Nanobody mutations against a probable nicotinate-nucleotide adenylyltransferase

How can a binder cover nonpolar side chains while accommodating the charged groups beside them? That is the problem at this site on the probable nicotinate-nucleotide adenylyltransferase of an Actinomycetes bacterium, where leucines and alanines lie among arginines and aspartates. Every structure and every verdict on binding here is computed, not measured.

Target sequence: MHVQVRGHRRRPHARLSVTSRGLLGGTFNPPHVGHLALARAALAGLGLDSVALVPVRTPPHKPLPDDPGPELRLELCRLAVRDEPGIGVLDLEIARPGPSYTVDTLRTLHECDPSDELTFIVGADVAAGLHDWREPREVLRLARLAVVGRGGIGDSQLRERLTDLHDGTRIIFFEMTAIDVSSTLVRERIAAGSGAVGLMPEAVAARVSELDLYRDGDA

Starting nanobody: QVQLQQSGGGLVQAGGSLRLSCAASGRNFSLRNFGWFRQAPGKEREFVGGITGAVGTITYADSVRGRFTISRDDAKATVYLQMNSLKPEDTAVYYCATRSPWYYDWDYGDNIIWGQGTQVTVSS

In silico complex, binder last:
């Protein structure tokens, strides 16, 4: 007997009227298999109902190398997730002028559905700078912070350094199998003409090739 | 929860025009994905077009491209379908639909909220 499993899932025993949502921020220049692996790990490991990629409009601090622009990065994100159950894309940072502050994103989502439980997903190095974020206490009031941990004492030390910002319940750690892919690696491989196959979701790779993106790295 | 109230529709001669409205209640209008669908007698419900996200990316089915226009008024929390150059084969019940901003595709049925439907009849 063959039983087809639908791509839609509802969590058994979820509380009525509460939906748990993850946010994975980034530049996605381009989105790659590492981004999807992280989103899947958070979706499953934290018991989330959904995870959304949240591309920034303008990256902070430094120009984005070979940036095709925020609209194309958004398109690539949508292609990356089109066959990914429970993973979507939020365009609110791209739609918004000015700097993309996480607290503003979380406020907008909270106003849109106050009953959603929000989790912001970050790496340990980004989380270590939480005191320097705009309104970090408000970030932790509006969302949990889920840190892709290194395990052991390092995670405990990071948790201790952040305790003055929250009551100990707003920062959680999870682990995933390391995937050694970065947008920089992908762009370097494309510019060199050497094997970016398997580093991007298939639809993303096809679109990048069609538009000749990242080809020469400013050569 | 979001509720959708449709208006417009009716009987029109071929080559004519109609404008359908879909007023949304509830919060998060500007972030939600909206779509228009139609169902002719004896046929499956089919996608007509949609407006996605806060950026407002618009897509159309090939059968209506160039004749139909989707627009959104955030202040009135209303999505419109302007239908021009109507043909008898456009005769159908038209539905607006919305889904959570957390999902891109219309493939996840459990999260779709449908309007009540509006009959459009195009006479030859």
């Amino acid at each position: 007997m063959h039983v087809q499993v639908r791509g839609h899932r509802r969590r058994p025993h979820a509380r009525l009227s509460v939906t748990s949502r993850g946010l994975l921020g980034g530049t996605f220049n381009p989105p790659h298999v590492g981004h999807l692996a992280l989103a899947r790990a958070a979706l499953a490991g934290l018991g989330l109902d959904s995870v959304a990629l949240v591309p920034v409009r303008t990256p902070p601090h430094k120009p984005l190398p070979d940036d095709p622009g925020p609209e194309l990065r958004l398109e690539l994100c949508r292609l990356a997730v089109r066959d990914e159950p429970g993973i979507g894309v939020l365009d609110l940072e791209i739609a918004r002028p000015g700097p993309s502050y996480t607290v503003d994103t979380l406020r907008t989502l909270h106003e849109c559905d106050p009953s959603d439980e929000l989790t912001f997903i970050v790496g340990a190095d980004v989380a270590a700078g939480l005191h320097d974020w705009r309104e970090p206490r408000e970030v932790l009031r509006l969302a949990r912070l889920a840190v892709v941990g290194r395990g052991g004492i390092g995670d405990s030390q990071l948790r201790e350094r952040l305790t003055d910002l929250h009551d100990g319940t707003r920062i959680i750690f999870f682990e995933m199998t390391a995937i050694d892919v970065s947008s920089t690696l992908v762009r370097e491989r494309i510019a060199a003409g050497s094997g970016a196959v398997g580093l991007m979701p298939e639809a993303v790779a096809a679109r990048v090739s069609e538009l000749d993106l990242y080809r020469d790295g400013d050569a | 929860q979001v509720q959708l109230q449709q208006s417009g529709g009716g009987l029109v001669q071929a080559g004519g025009s109609l404008r359908l409205s879909c007023a949304a209640s509830g919060r998060n209008f500007s972030l939600r994905n909206f779509g228009w669908f139609r169902q002719a007698p004896g046929k499956e419900r089919e996608f007509v077009g949609g407006i996605t996200g806060a950026v407002g990316t618009i897509t159309y089915a090939d059968s209506v491209r160039g004749r139909f226009t989707i627009s959104r008024d955030d202040a009135k929390a209303t999505v419109y379908l302007q239908m021009n150059s109507l043909k008898p084969e456009d005769t159908a019940v038209y539905y607006c639909a919305t889904r959570s901003p957390w999902y891109y595709d219309w493939d996840y049925g459990d999260n779709i909220i449908w309007g009540q439907g509006t009959q459009v009849t195009v006479s030859s």

Residues are numbered sequentially along each chain, not by an antibody scheme. At the start, the nanobody's CDR1 loop meets target Cys112, CDR2 lies by target Arg78 and Asp91, and CDR3 reaches target Arg21 and Leu90. Each variant is made from the incumbent, the best nanobody so far, and compared with it.

Q: Binder Gly53, in CDR2, grazes target Asp91. What does p.Gly53Asp do?

A: The variant is far less likely to bind, by the model, and is dropped. It cannot be placed reliably on the target, so its contacts are unknown. The added side chain may crowd the loop, and its negative charge may repel target Asp91.

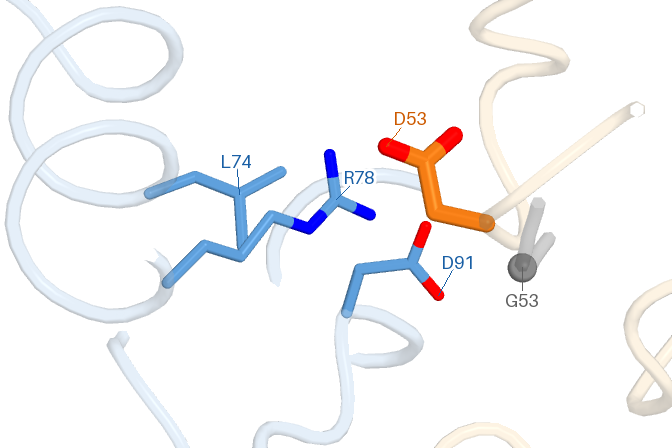
The p.Gly53Asp variant laid onto the earlier pose by target Leu74, Arg78 and Asp91, with close-ups showing the old side chain gray, the new orange and target residues blue. Each close-up shows one of several predicted models, with close polar atoms joined by dashes; the description keeps to bonds found in a majority of the models.

Q: Binder Asp105, in CDR3, makes slight contact with target Arg82. How does p.Asp105Asn fare?

A: By the model, it is more likely to bind, and it becomes the incumbent. Asn105 hydrogen-bonds to the backbone of target Arg82. An amide can donate a hydrogen bond where a carboxylate cannot, which may explain the gain.

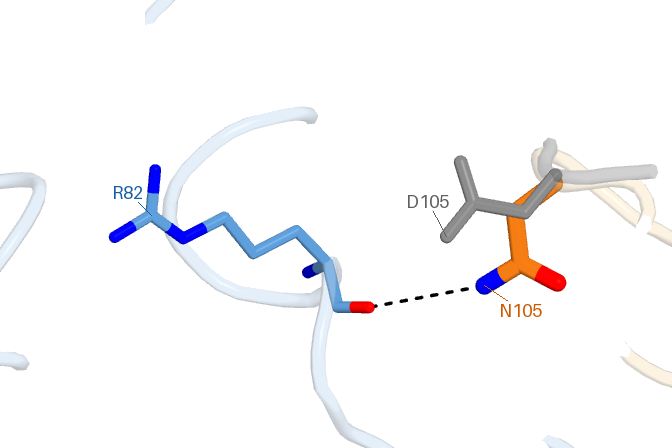
The p.Asp105Asn mutation beside target Arg82.

Q: Binder Thr52, in CDR2, brushes target Arg78 and Asp91, while Tyr104, in CDR3, rests against that arginine. What follows from p.Thr52Tyr/p.Tyr104Asp?

A: The model finds this variant more likely to bind, and both mutations are kept. Tyr52 makes the same light contacts as threonine. Asp104 stays against target Arg78 and adds a salt bridge, while binder Asn105 loses its hydrogen bond. Charge pairing could help, but neither mutation can be credited alone.

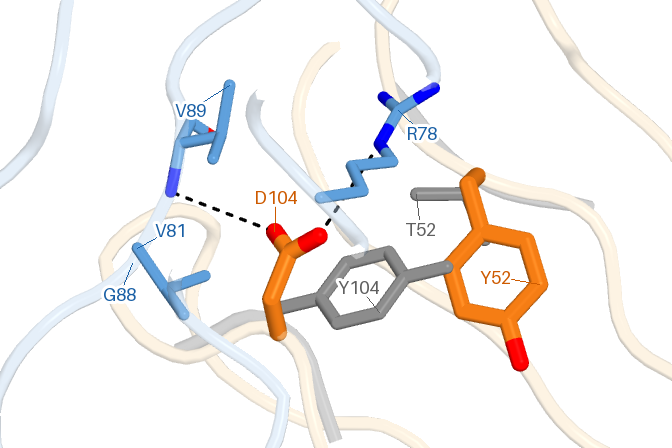
The p.Thr52Tyr/p.Tyr104Asp mutations with target Arg78, Val81, Gly88 and Val89.

Q: Binder Pro101, in CDR3, sits against target Leu90. What is the effect of p.Pro101Gly?

A: Binding is less likely, by the model, so proline stays. Gly101 only skims target Val89 and Leu90. Removing the ring probably costs both nonpolar contact and loop stiffness.

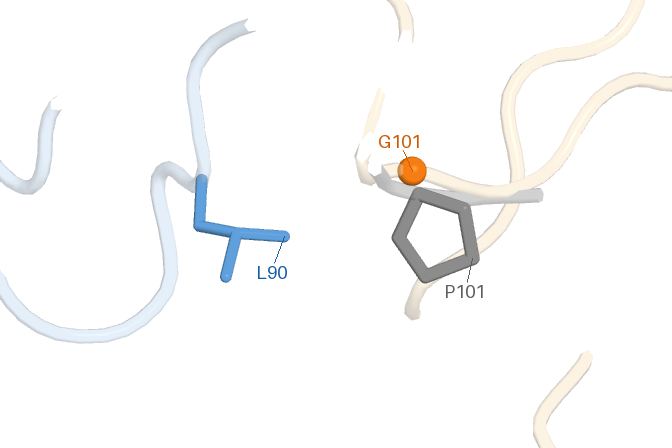
The p.Pro101Gly mutation beside target Leu90.

Q: What if p.Pro101Lys replaces that same ring on target Leu90 with a long, positively charged side chain?

A: This variant is far less likely to bind in the model and is set aside. Lys101 leaves target Leu90 and just reaches target Thr19. Binder Tyr103 and Asn105 gain contacts, but Trp102 loses target Leu23, Ala52 and Leu118. The damage may come from unseating this neighbouring tryptophan.

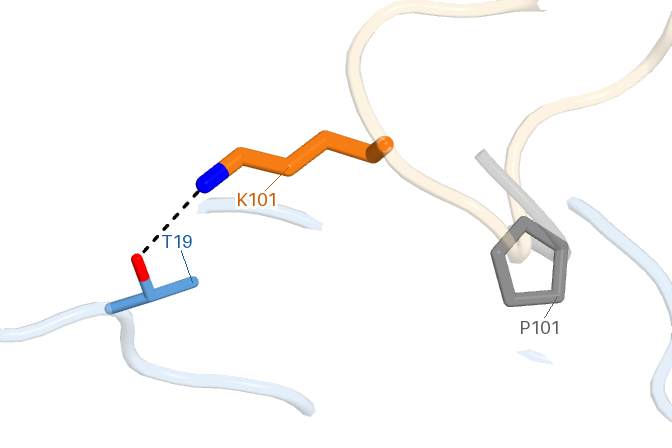
The p.Pro101Lys mutation near target Thr19, with the old binder laid onto the new pose.

Q: Binder Tyr52 lightly touches target Arg78 and Asp91, and Trp102, in CDR3, nestles among target Arg21, Leu23, Ala52, Leu90, Leu109 and Leu118. How does p.Tyr52Phe/p.Trp102Leu compare?

A: The model makes it far less likely to bind, and neither mutation is kept. Phe52 retains the light contacts, but Leu102 misses target Leu23 and Leu118. The nanobody shifts, with its Pro101 and Tyr103 gaining contacts and its Tyr108 leaving target Asp83. Leucine may underfill the tryptophan's space, though the loss of the tyrosine hydroxyl could also matter.

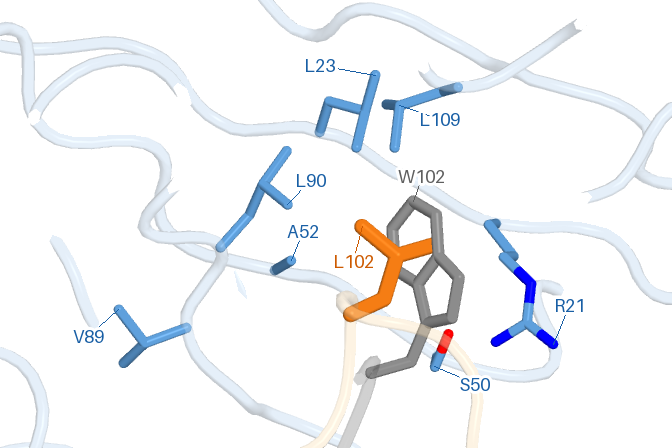
The p.Trp102Leu mutation among target residues including Arg21, Leu23, Ala52, Leu90 and Leu109.

Q: Binder Pro101 still lies on target Leu90. What comes of the small, polar replacement p.Pro101Ser?

A: The result is less likely to bind, by the model, and the incumbent stands. Ser101 has no lasting target contact. Binder Leu31 gains target Leu92, but binder Trp102 loses target Leu118. Proline again appears to supply packing and to help position its neighbour.

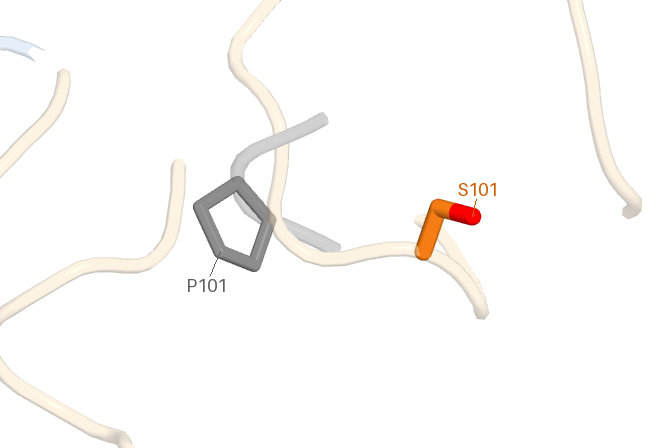
The p.Pro101Ser mutation, with the old binder laid onto the new pose and no target residue near enough to draw.

Q: Binder Tyr52 brushes target Arg78 and Asp91, and Ser100, in CDR3, grazes target Arg21. What happens with p.Tyr52Arg/p.Ser100Tyr?

A: By the model, binding becomes far less likely, and the pair is discarded. No dependable pose emerges. Repulsion between Arg52 and target Arg78 is conceivable, as is crowding by Tyr100, but there are no contacts to decide between them.

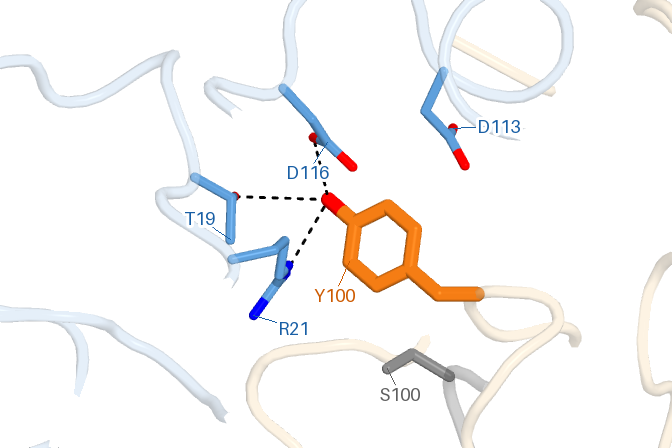
The p.Ser100Tyr mutation with target Thr19, Arg21, Asp113 and Asp116.

Q: Binder Trp102 occupies the largely nonpolar patch that includes target Leu23, Leu90, Leu109 and Leu118. What does p.Trp102Phe do?

A: It leaves the nanobody less likely to bind, by the model, so tryptophan is retained. Phe102 keeps the other packing partners but loses target Leu118, while binder Asn28 gains a hydrogen bond to the backbone of target Glu111. The larger indole ring probably fills this patch better.

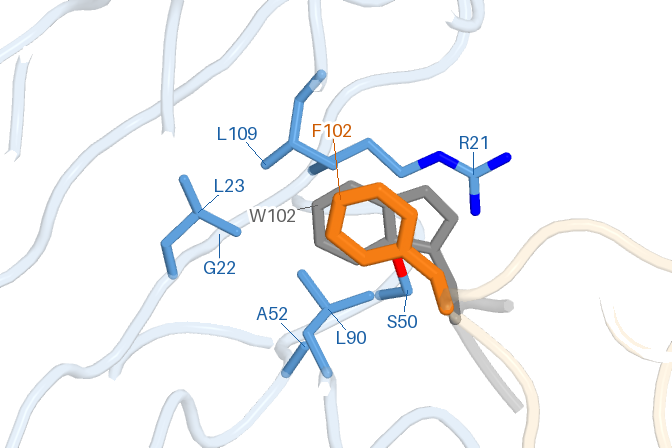
The p.Trp102Phe mutation among target residues including Arg21, Leu23, Ala52, Leu90 and Leu109.

Q: Binder Gly53 now skims target Arg78 and Asp91. How does p.Gly53Pro turn out?

A: The variant is far less likely to bind, by the model, and glycine stays. As with aspartate, no trustworthy placement is found. That such different replacements both fail suggests a need for glycine's small size or backbone freedom.

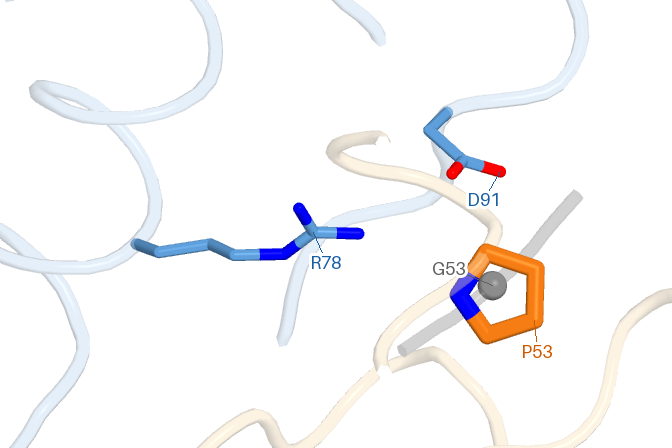
The p.Gly53Pro variant laid onto the earlier pose by target Arg78 and Asp91.

Q: In CDR3, binder Asp104 lies against target Arg78 in a salt bridge, while Asp110 has no consistent target partner. What results from p.Asp104Tyr/p.Asp110Leu?

A: The model finds it about as likely to bind, and the incumbent is unchanged. Tyr104 contacts target Arg78 without a salt bridge, Leu110 finds no partner, and binder Asn105 regains its hydrogen bond to target Arg82. That bond may offset the lost bridge. The result hints that Tyr52 contributes to the earlier paired gain, although Leu110 clouds the comparison.

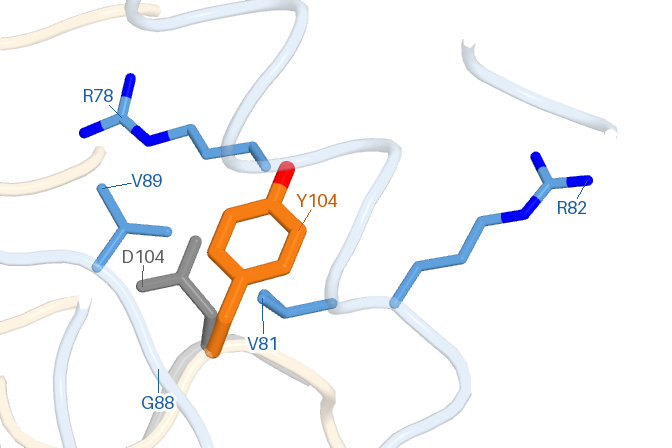
The p.Asp104Tyr mutation with target Arg78, Val81, Arg82, Gly88 and Val89.

Q: Binder Tyr108, in CDR3, leans on target Asp83 and Pro85. What is the effect of p.Tyr108Ile?

A: Binding is about equally likely, by the model, and the mutation is not adopted. Ile108 holds no steady contact, which suggests that the tyrosine's contacts with this target loop contribute little.

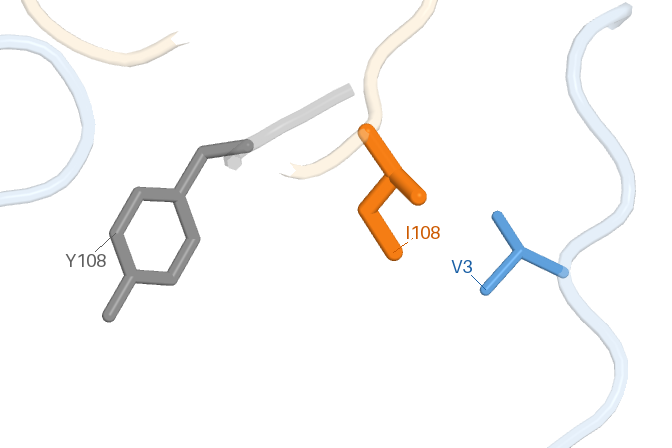
The p.Tyr108Ile mutation with target Val3, the old binder laid onto the new pose.

Q: Binder Ala54, in CDR2, hydrogen-bonds through its backbone to target Asp91. How does p.Ala54Ile fare?

A: More likely to bind by the model, this variant becomes the incumbent. Ile54 keeps the bond and adds packing against target Leu92 and Ala95, and covering that nonpolar helix surface plausibly explains the gain. Elsewhere, binder Tyr52 and Thr57 settle against target Arg78, and binder Trp102 forms a backbone-to-backbone hydrogen bond with target Gly88. Binder Thr57 loses its hydrogen bond to the arginine, and Tyr108 leaves target Asp83.

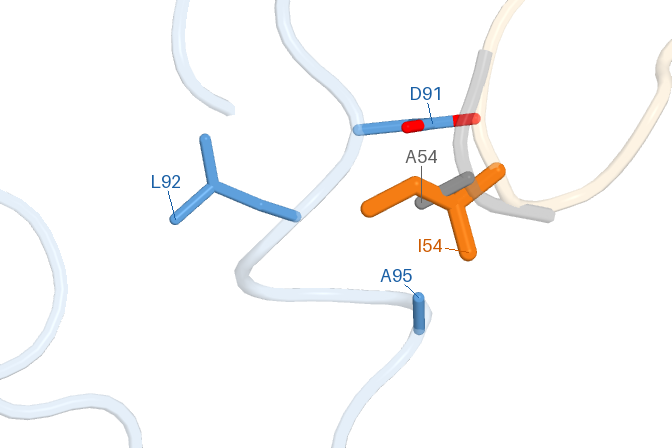
The p.Ala54Ile mutation beside target Asp91, Leu92 and Ala95.

Q: Binder Tyr52 now rests against target Arg78. What follows from p.Tyr52Gln?

A: The nanobody is far less likely to bind, by the model, so tyrosine stays. Gln52 still contacts the arginine, but binder Thr57 no longer packs there. Binder Trp102 and Tyr103 lose their hydrogen bonds to target Gly88 and Arg21, respectively. The local contact does not explain so large a drop; perhaps the aromatic ring steadies the wider interface.

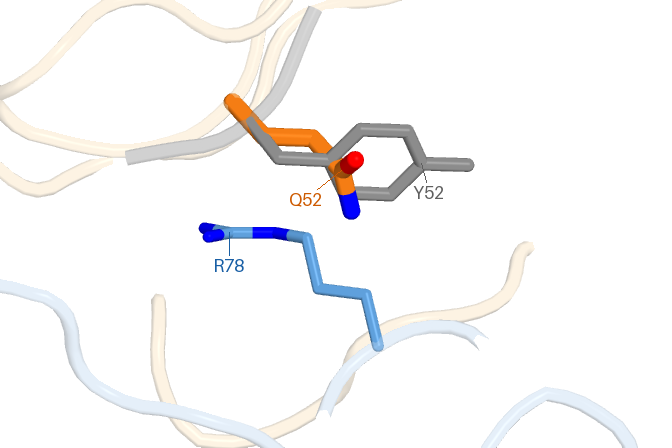
The p.Tyr52Gln mutation beside target Arg78.

Q: Binder Ile54 covers target Leu92 and Ala95 and bonds through its backbone to target Asp91. What does p.Ile54Pro do?

A: By the model, it makes binding less likely, and isoleucine remains. Pro54 lies against the same residues but loses the hydrogen bond, probably because proline has no backbone NH. Binder Trp102 and Tyr103 also lose bonds to the backbones of target Gly88 and Asp49, while binder Thr57 and Tyr108 revert to their earlier contacts.

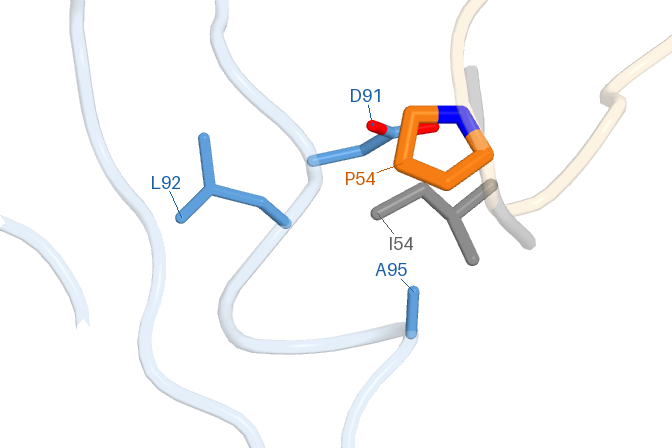
The p.Ile54Pro mutation beside target Asp91, Leu92 and Ala95.

The best design overall carries p.Thr52Tyr/p.Ala54Ile/p.Tyr104Asp/p.Asp105Asn. By the model, it is far more likely to bind than the starting nanobody, and its interface is predicted with confidence.

Final nanobody: QVQLQQSGGGLVQAGGSLRLSCAASGRNFSLRNFGWFRQAPGKEREFVGGIYGIVGTITYADSVRGRFTISRDDAKATVYLQMNSLKPEDTAVYYCATRSPWYDNWDYGDNIIWGQGTQVTVSS

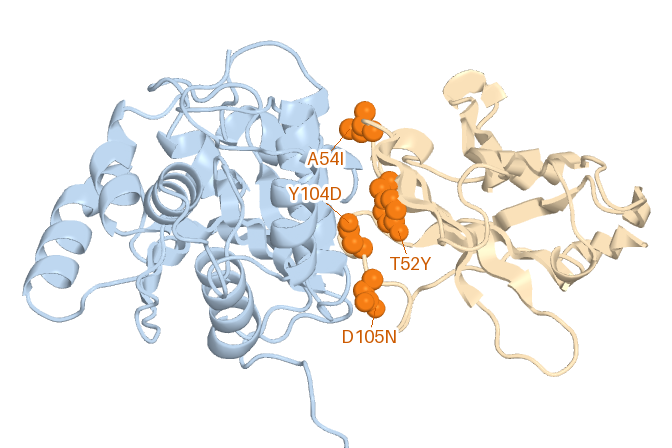
The whole final complex, target pale blue and binder pale orange, with side chains that differ from the start as orange spheres.

Against this target, the predictions favor nonpolar packing bordered by hydrogen bonds. In the binder's CDR3, that means a large aromatic Trp102 among target Leu23, Ala52, Leu90, Leu109 and Leu118, with a rigid Pro101 beside it. Binder Tyr103, never varied, bonds to target Arg21, and the neutral amide of Asn105 suits the backbone of target Arg82. Binder Asp104 pairs with target Arg78, though that salt bridge appears replaceable, as does binder Tyr108.

In CDR2, the predictions favor an aromatic Tyr52 against target Arg78, glycine at 53, and a nonpolar Ile54 over target Leu92 and Ala95, with the backbones of binder Ile54 and Val55 free to bond to target Asp91. They argue against glutamine at binder position 52, aspartate or proline at 53, proline at 54, a flexible or polar residue at 101, and a smaller side chain at 102.